Designing a minibinder for a bacterial acyl-CoA thioesterase

How can one small protein complement a strand's backbone, aromatic rings and side chains of both charges at once? That is the problem posed by this site on a bacterial YbgC/FadM family acyl-CoA thioesterase, approached here with a 72-residue minibinder. All structures and binding changes come from computation, not from laboratory measurement.

Target sequence: MINETKVRVTYKDTDQMGVVYYGNYFTWQEIGRTELLRSLGYTYKQMEEEKVLLPVIEATCRYKHPARYDDMVLIKTRIAELSPVRIVFYYEMMNESGDILLAFGSTSHAFVNEAGRPINLKKRNPEVWEIVSQAVGKSE

Starting binder sequence: RVRLGAYNTDALFAKLLAELEPVSPGILRSADWQVTLRADLVKDDDGDEVLKVTAEVRDPRGESAEVEAILR

Folding the sequences together gives this model.
């Protein structure tokens, strides 16, 4: 399953030359995974209410073309890997028409409880596990 | 305590990314470069768990720069 979300670049996202700060792409990754989970019918907020937290352990972004002020950026997000203890999201930031790759990357997350200790999602939250698992097997 | 969640690590990553920019301006503005952010729980000299956060930038030629922070 691939989620698609569009964001408009504003001045706060850019330097004085109108080029998006490279750190802003990690905010776009957050938007993408949040909207992916929402599209499955399960928000990040709901996961926290069920005492499942997803701290970022590692994030990567590779930059191919700069985004600029007033661009509409297409954020494409999918679940790349899933186990009972770990989830990896993959991201592509495209121009509006979807034919130019601006950047791509991934984030790795552990499943933890409110104490920050690892949990097995399949055992602790089988309904959430089932929803997320169905999204992995359905590329596009 | 949810300080290892996306909200806490995002703020730490943003701070480290800002520190990377002045030490690697050519890398960050060229085509085809990569940033890697990591958060690790490690133990300090007293055996207490602390958060080690790193940010690295690298280009295809192998040039790189890195910054880190330790938080208690």
């Amino acid at each position: 399953m691939i989620n698609e979300t569009k964001v408009r670049v504003t001045y706060k996202d850019t330097d004085q030359m109108g080029v998006v700060y490279y750190g802003n792409y990690f905010t776009w990754q957050e938007i993408g995974r949040t909207e992916l989970l929402r599209s499955l019918g399960y928000t990040y907020k709901q996961m926290e209410e069920e005492k499942v937290l997803l701290p970022v352990i590692e994030a990567t972004c590779r930059y191919k073309h700069p985004a600029r002020y007033d661009d509409m950026v297409l954020i494409k997000t999918r679940i790349a890997e899933l186990s009972p203890v770990r989830i990896v999201f993959y991201y592509e930031m495209m121009n509006e028409s979807g034919d130019i790759l601006l950047a791509f990357g991934s984030t790795s997350h552990a499943f933890v409880n409110e104490a920050g200790r690892p949990i097995n999602l399949k055992k602790r939250n089988p309904e959430v596990w089932e929803i997320v698992s169905q999204a992995v097997g359905k590329s596009e | 305590r949810v300080r290892l969640g996306a909200y806490n690590t995002d703020a730490l990553f943003a701070k480290l990314l800002a520190e990377l920019e002045p030490v690697s301006p050519g890398i960050l503005r060229s085509a085809d470069w990569q940033v890697t952010l990591r958060a690790d729980l490690v133990k300090d000299d007293d055996g207490d768990e602390v958060l080690k956060v790193t940010a690295e930038v690298r280009d295809p030629r192998g040039e790189s720069a890195e910054v880190e922070a330790i938080l208690r």

Edits are always to the binder. Each variant is compared with the parent sequence, meaning the best design so far.

What does A6Q do at a loop alanine that only grazes target P55?

Prediction: Essentially no change, so the parent sequence stays. The glutamine finds no lasting partner, which suggests that its amide has little to offer here.

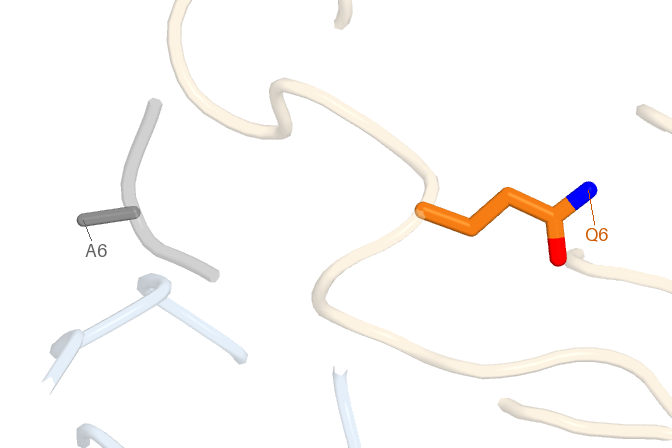
A6Q, with the old binder overlaid on the new pose and no target residue near enough to draw; close-ups show old side chains in gray, new ones in orange and target residues in blue. In every panel, a dashed line is a polar contact in that particular model; the description keeps to bonds found in a majority of the models.

How does R29H fare in the second helix, where the arginine has no stable contact with the target?

Prediction: It comes out level and is not kept. The histidine rests against target M17 and V19. Binder E21 meets target Y21, while binder S24 hydrogen bonds to target Y22 and binder I27 leans on that ring. These added contacts bring no evident advantage.

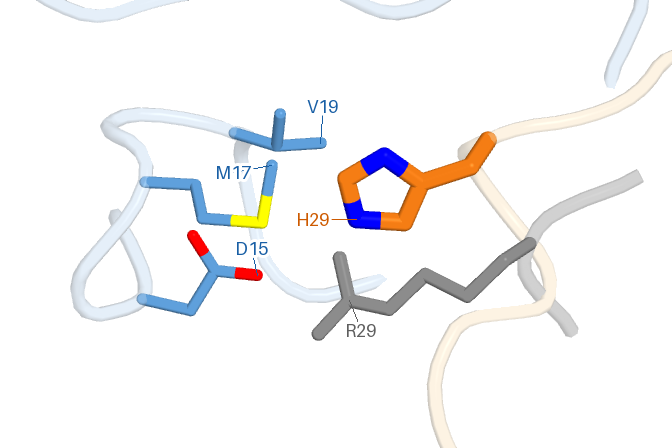
R29H near target D15, M17 and V19.

What follows from G5D+E21D, which replaces a loop glycine lacking a steady partner and a first-helix glutamate that brushes target Y21 and Y22?

Prediction: A predicted loss, and both edits are dropped. Binder D5 skims target P55, and binder D21 touches and hydrogen bonds to target Y22. Binder A6 and L20 meet target P55 and Y22 respectively, and binder Y7 hydrogen bonds to target E48. The contacts do not explain the loss, and neither edit can be singled out.

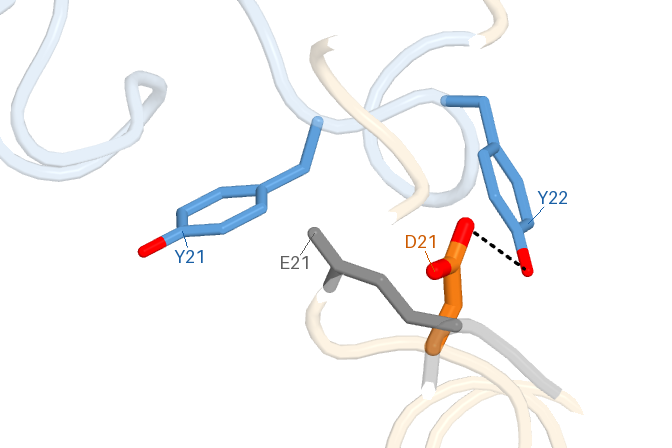
E21D beside target Y21 and Y22.

In the first helix, binder L17 lies against target Y22 and F26 and makes a backbone hydrogen bond to that tyrosine. What does L17Y do?

Prediction: The edit brings a predicted loss and is discarded. The pose shifts, leaving the new tyrosine in faint contact with target Y22. Binder F13 moves from target V56 to target Y22 and G23, and binder V35 loses target Y22. The larger, more rigid side chain probably cannot fit against the target's rings as leucine does.

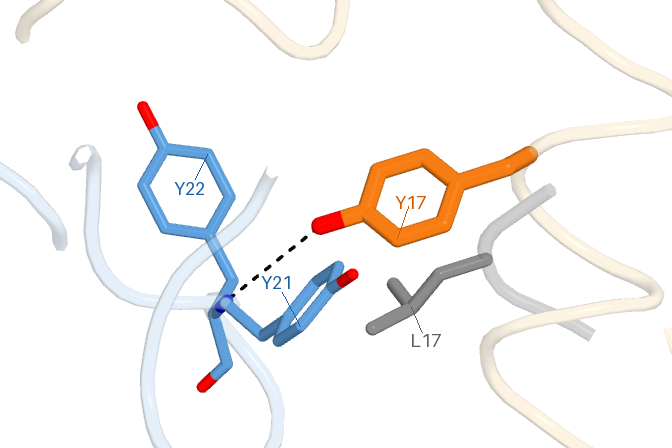
L17Y with target Y21 and Y22, the old binder overlaid on the new pose.

Binder loop residue D10 sits near the like charge of target E30. Does D10E matter?

Prediction: The result is about even, and the parent sequence stands. The longer glutamate forms a salt bridge with target R33 and touches target V56, but remains near target E30. Continued repulsion may offset the new attraction.

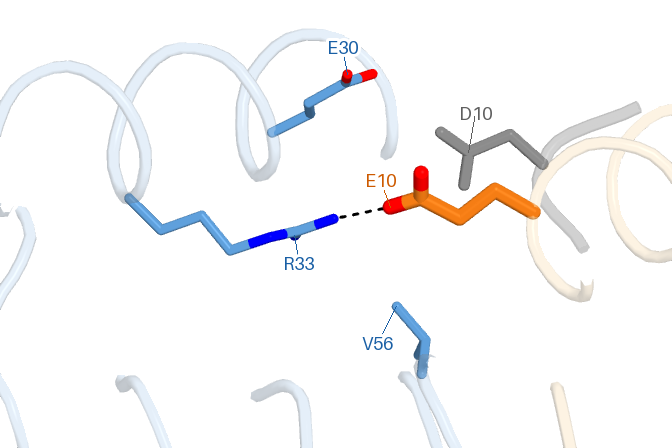
D10E with target E30, R33 and V56.

What happens when L4V shortens a loop leucine that rests on target P55?

Prediction: Little changes, and leucine stays. Valine has no steady contact, while binder E21 picks up target Y21. Either the proline contact contributes little in this pose, or the new one compensates.

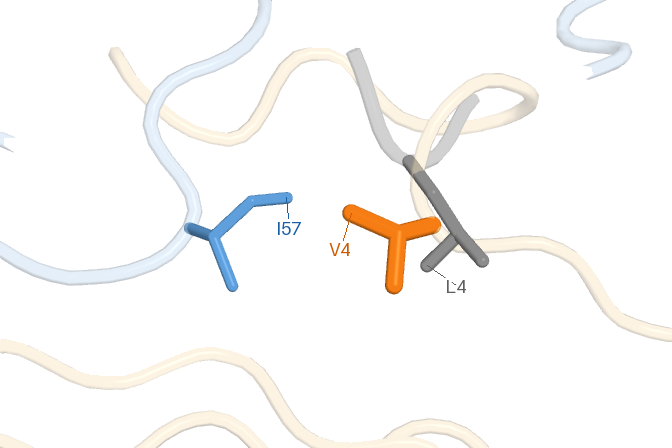
L4V near target I57, the old binder overlaid on the new pose.

On the binder's first strand, W33 lies against target Y22 and Y63 and pairs with the latter's backbone. What is the effect of W33K?

Prediction: A large predicted loss rules it out. The binder can no longer be placed reliably, so no new contacts can be assigned. A flexible, charged lysine is probably a poor substitute for a ring beside these tyrosines.

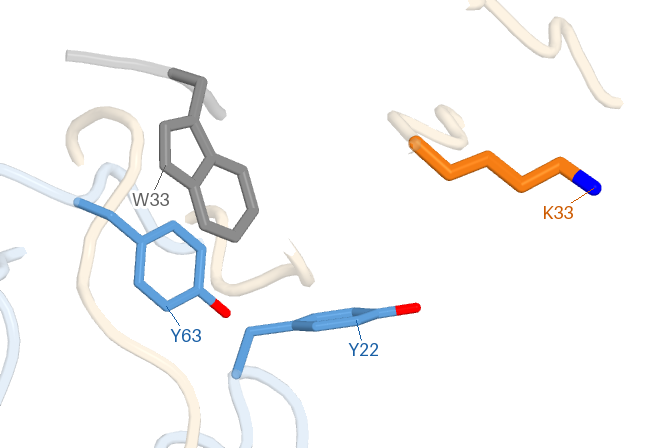
W33K with target Y22 and Y63, the variant overlaid on the earlier design's pose.

How does L20Y+Q34S fare, changing a first-helix leucine that grazes target Y22 and a first-strand glutamine lying along target R62?

Prediction: The pair gives a predicted loss and is set aside. Both new residues retain those contacts, and binder R29 reaches target V19. Serine may cover less of the target arginine than glutamine does, but either edit could be responsible.

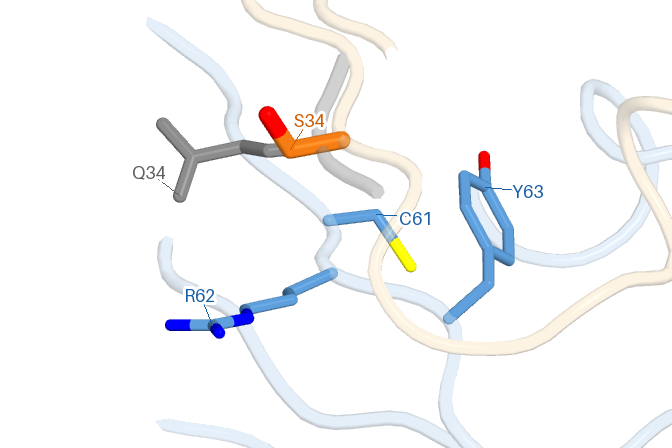
Q34S opposite target C61, R62 and Y63.

What does W33F do at the strand tryptophan that contacts target Y22 and Y63?

Prediction: A predicted gain makes this the new parent sequence. Phenylalanine keeps both tyrosine contacts and the backbone bond to target Y63, although binder D32 loses its own backbone bond to that residue. The contacts alone do not explain the gain; the smaller, nonpolar ring may fit more comfortably.

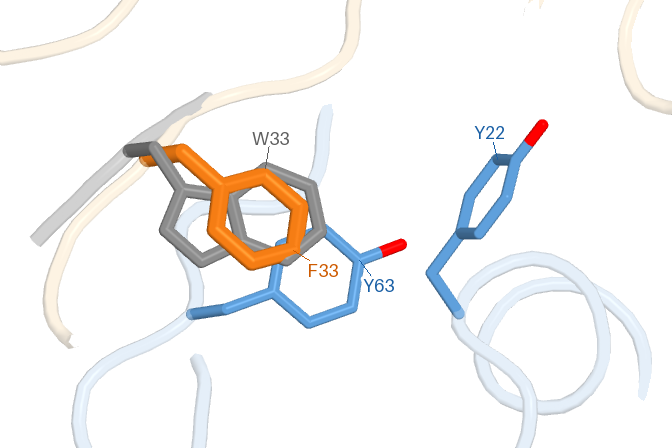
W33F against target Y22 and Y63.

In the first helix, binder F13 rests on target V56. What comes of F13L?

Prediction: Phenylalanine stays, as this is a predicted loss. Leucine contacts target G23 and F26 instead. Binder L17 loses its backbone bond to target Y22, and binder V35 and L37 lose their packing against target Y22 and A59 respectively. In this pose, the ring may help hold neighboring hydrophobic residues in place.

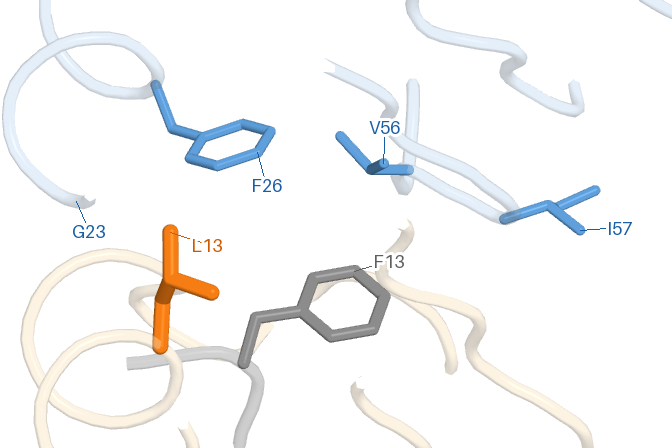
F13L among target G23, F26, V56 and I57.

Does R3Y make a difference at a loop arginine that only brushes target A115 and G116?

Prediction: No appreciable difference appears, and the edit is not adopted. Tyrosine makes no persistent contact, consistent with a position at the fringe of the interface.

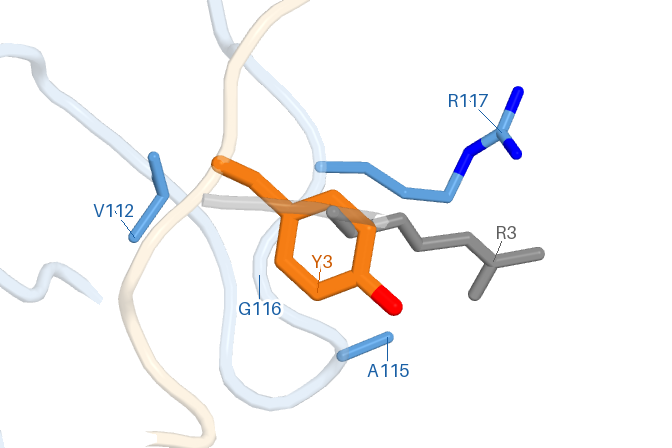
R3Y near target V112, A115, G116 and R117.

What about G5T, at a loop glycine now in faint contact with target G116?

Prediction: Threonine yields a predicted loss and is dropped. It merely skims target P55, which does not explain the result. Its branched side chain might favor a less suitable loop shape.

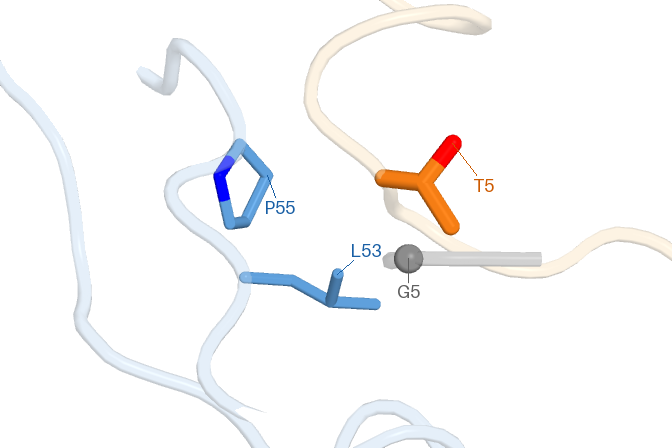
G5T near target L53 and P55, the old binder overlaid on the new pose.

R3D+R29N replaces the loop arginine that brushes target A115 and G116 and the second-helix arginine that has no steady partner. What results?

Prediction: The outcome is neutral, leaving the parent sequence in place. Binder D3 grazes target G116, and binder N29 stays unengaged. Neither positive charge appears essential.

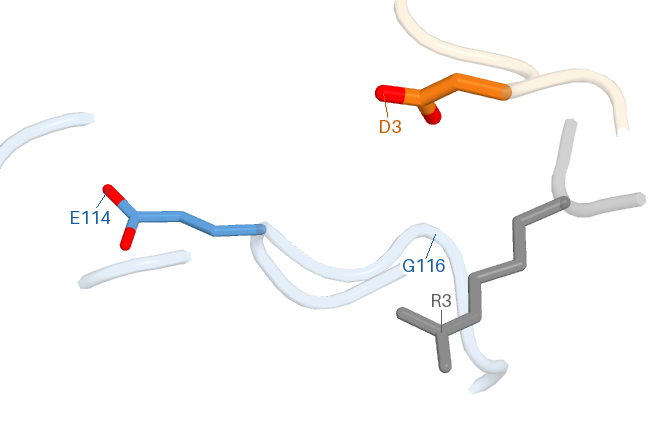
R3D near target E114 and G116, the old binder overlaid on the new pose.

What does G5P+Y7N do in the loop, where the glycine lightly touches target G116 and the tyrosine has no stable contact?

Prediction: Together they produce a predicted gain, and both join W33F in the parent sequence. The pose shifts. Binder P5 makes a backbone hydrogen bond with the backbone of target V56, and binder N7 lies against target E30, hydrogen bonding to it and to target R33. Binder N8 now hydrogen bonds to target Q29 and R33, and binder T9 meets target T27.

Proline may stiffen the loop and position its carbonyl oxygen, while asparagine's neutral amide can both donate to an acid and accept from an arginine. Neither edit is tested alone, so the credit belongs to the pair.

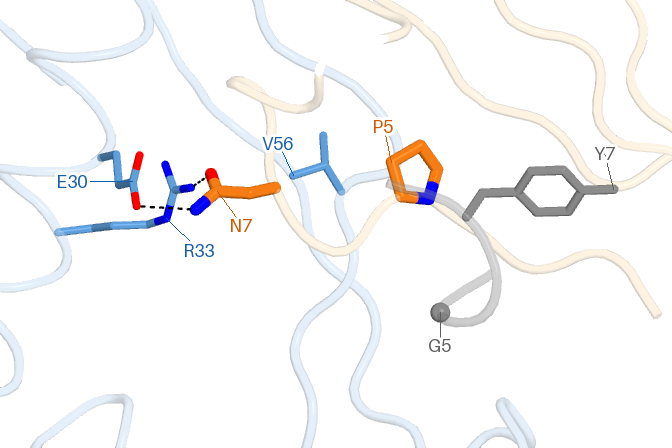
G5P+Y7N with target E30, R33 and V56, the old binder overlaid on the new pose.

On the first strand, binder T36 lies against target E58 and T60. What happens when T36V exchanges its hydroxyl for a methyl group?

Prediction: The predicted loss is large, and threonine remains. Valine keeps the same neighbors, but the loop loosens: binder P5 and N8 lose hydrogen bonds to target V56 and Q29 respectively, and binder N7 no longer rests on target E30. Binder D10 also comes near that target acid. The hydroxyl probably suits its polar neighbors better, though the link to the loop is unclear.

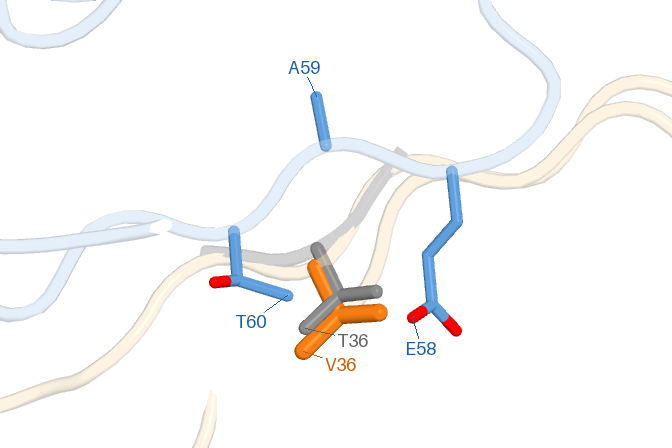
T36V opposite target E58, A59 and T60.

How does F33Y+Q34E fare on the same strand, where the phenylalanine contacts target Y22 and Y63 and the glutamine contacts target R62?

Prediction: Neither edit is kept, because the variant shows a predicted loss. Local contacts persist, with no salt bridge appearing between binder E34 and target R62. The loop contacts that T36V disrupts are lost here too, and binder D10 again approaches target E30. The added hydroxyl, the added charge or both may disturb how the binder sits.

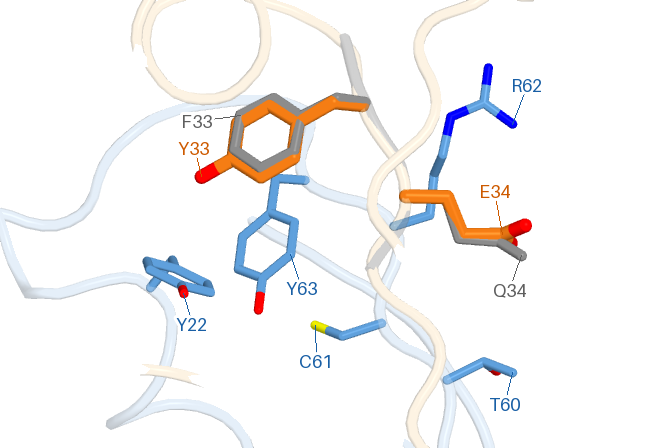
F33Y+Q34E with target Y22, T60, C61, R62 and Y63.

Binder loop residue N8 nestles against target F26, V56 and A59 and hydrogen bonds to target Q29 and R33. What does N8F do?

Prediction: It causes a large predicted loss, so asparagine is retained. Phenylalanine still touches target V56 and A59, but gives up target F26 and the hydrogen bonds. Although partly hydrophobic, this spot seems to need a compact side chain that can satisfy its polar groups.

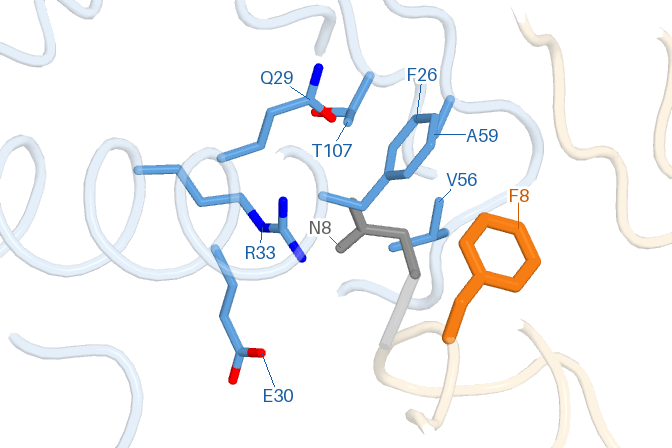
N8F among target F26, Q29, E30, R33, V56, A59 and T107.

The best design overall carries G5P+Y7N+W33F, with a confidently modelled interface and a large predicted gain over the start.

Final binder sequence: RVRLPANNTDALFAKLLAELEPVSPGILRSADFQVTLRADLVKDDDGDEVLKVTAEVRDPRGESAEVEAILR

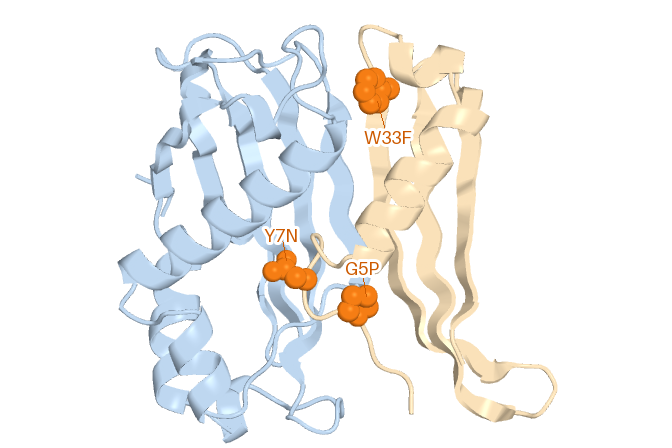
The final complex, with the target in pale blue, the binder in pale orange and side chains that differ from the start as orange spheres.

The predictions favor a binder strand that pairs with the target's, joining the backbones of binder F33, V35, L37 and A39 to target Y63, C61, A59 and I57 respectively. Hydrophobic binder residues L17, L28, F33, V35 and L37 cover the aromatic patch of target Y22, F26 and Y63. Phenylalanine does best of the residues tried at binder position 33, and leucine is preferred to tyrosine at 17. Polar side chains complete the pairing: binder D32 forms salt bridges with target R62 and K64, binder R38 does so with target E58, and binder Q34 and T36 lie between them.

In the binder's loop, the predictions favor P5 together with N7, and a small amide at position 8, so that neutral hydrogen bonding groups face target Q29, E30 and R33. On the binder they argue most strongly against lysine at 33, valine at 36 and phenylalanine at 8, each of which puts charge against the target's rings or takes a polar group away from its polar residues.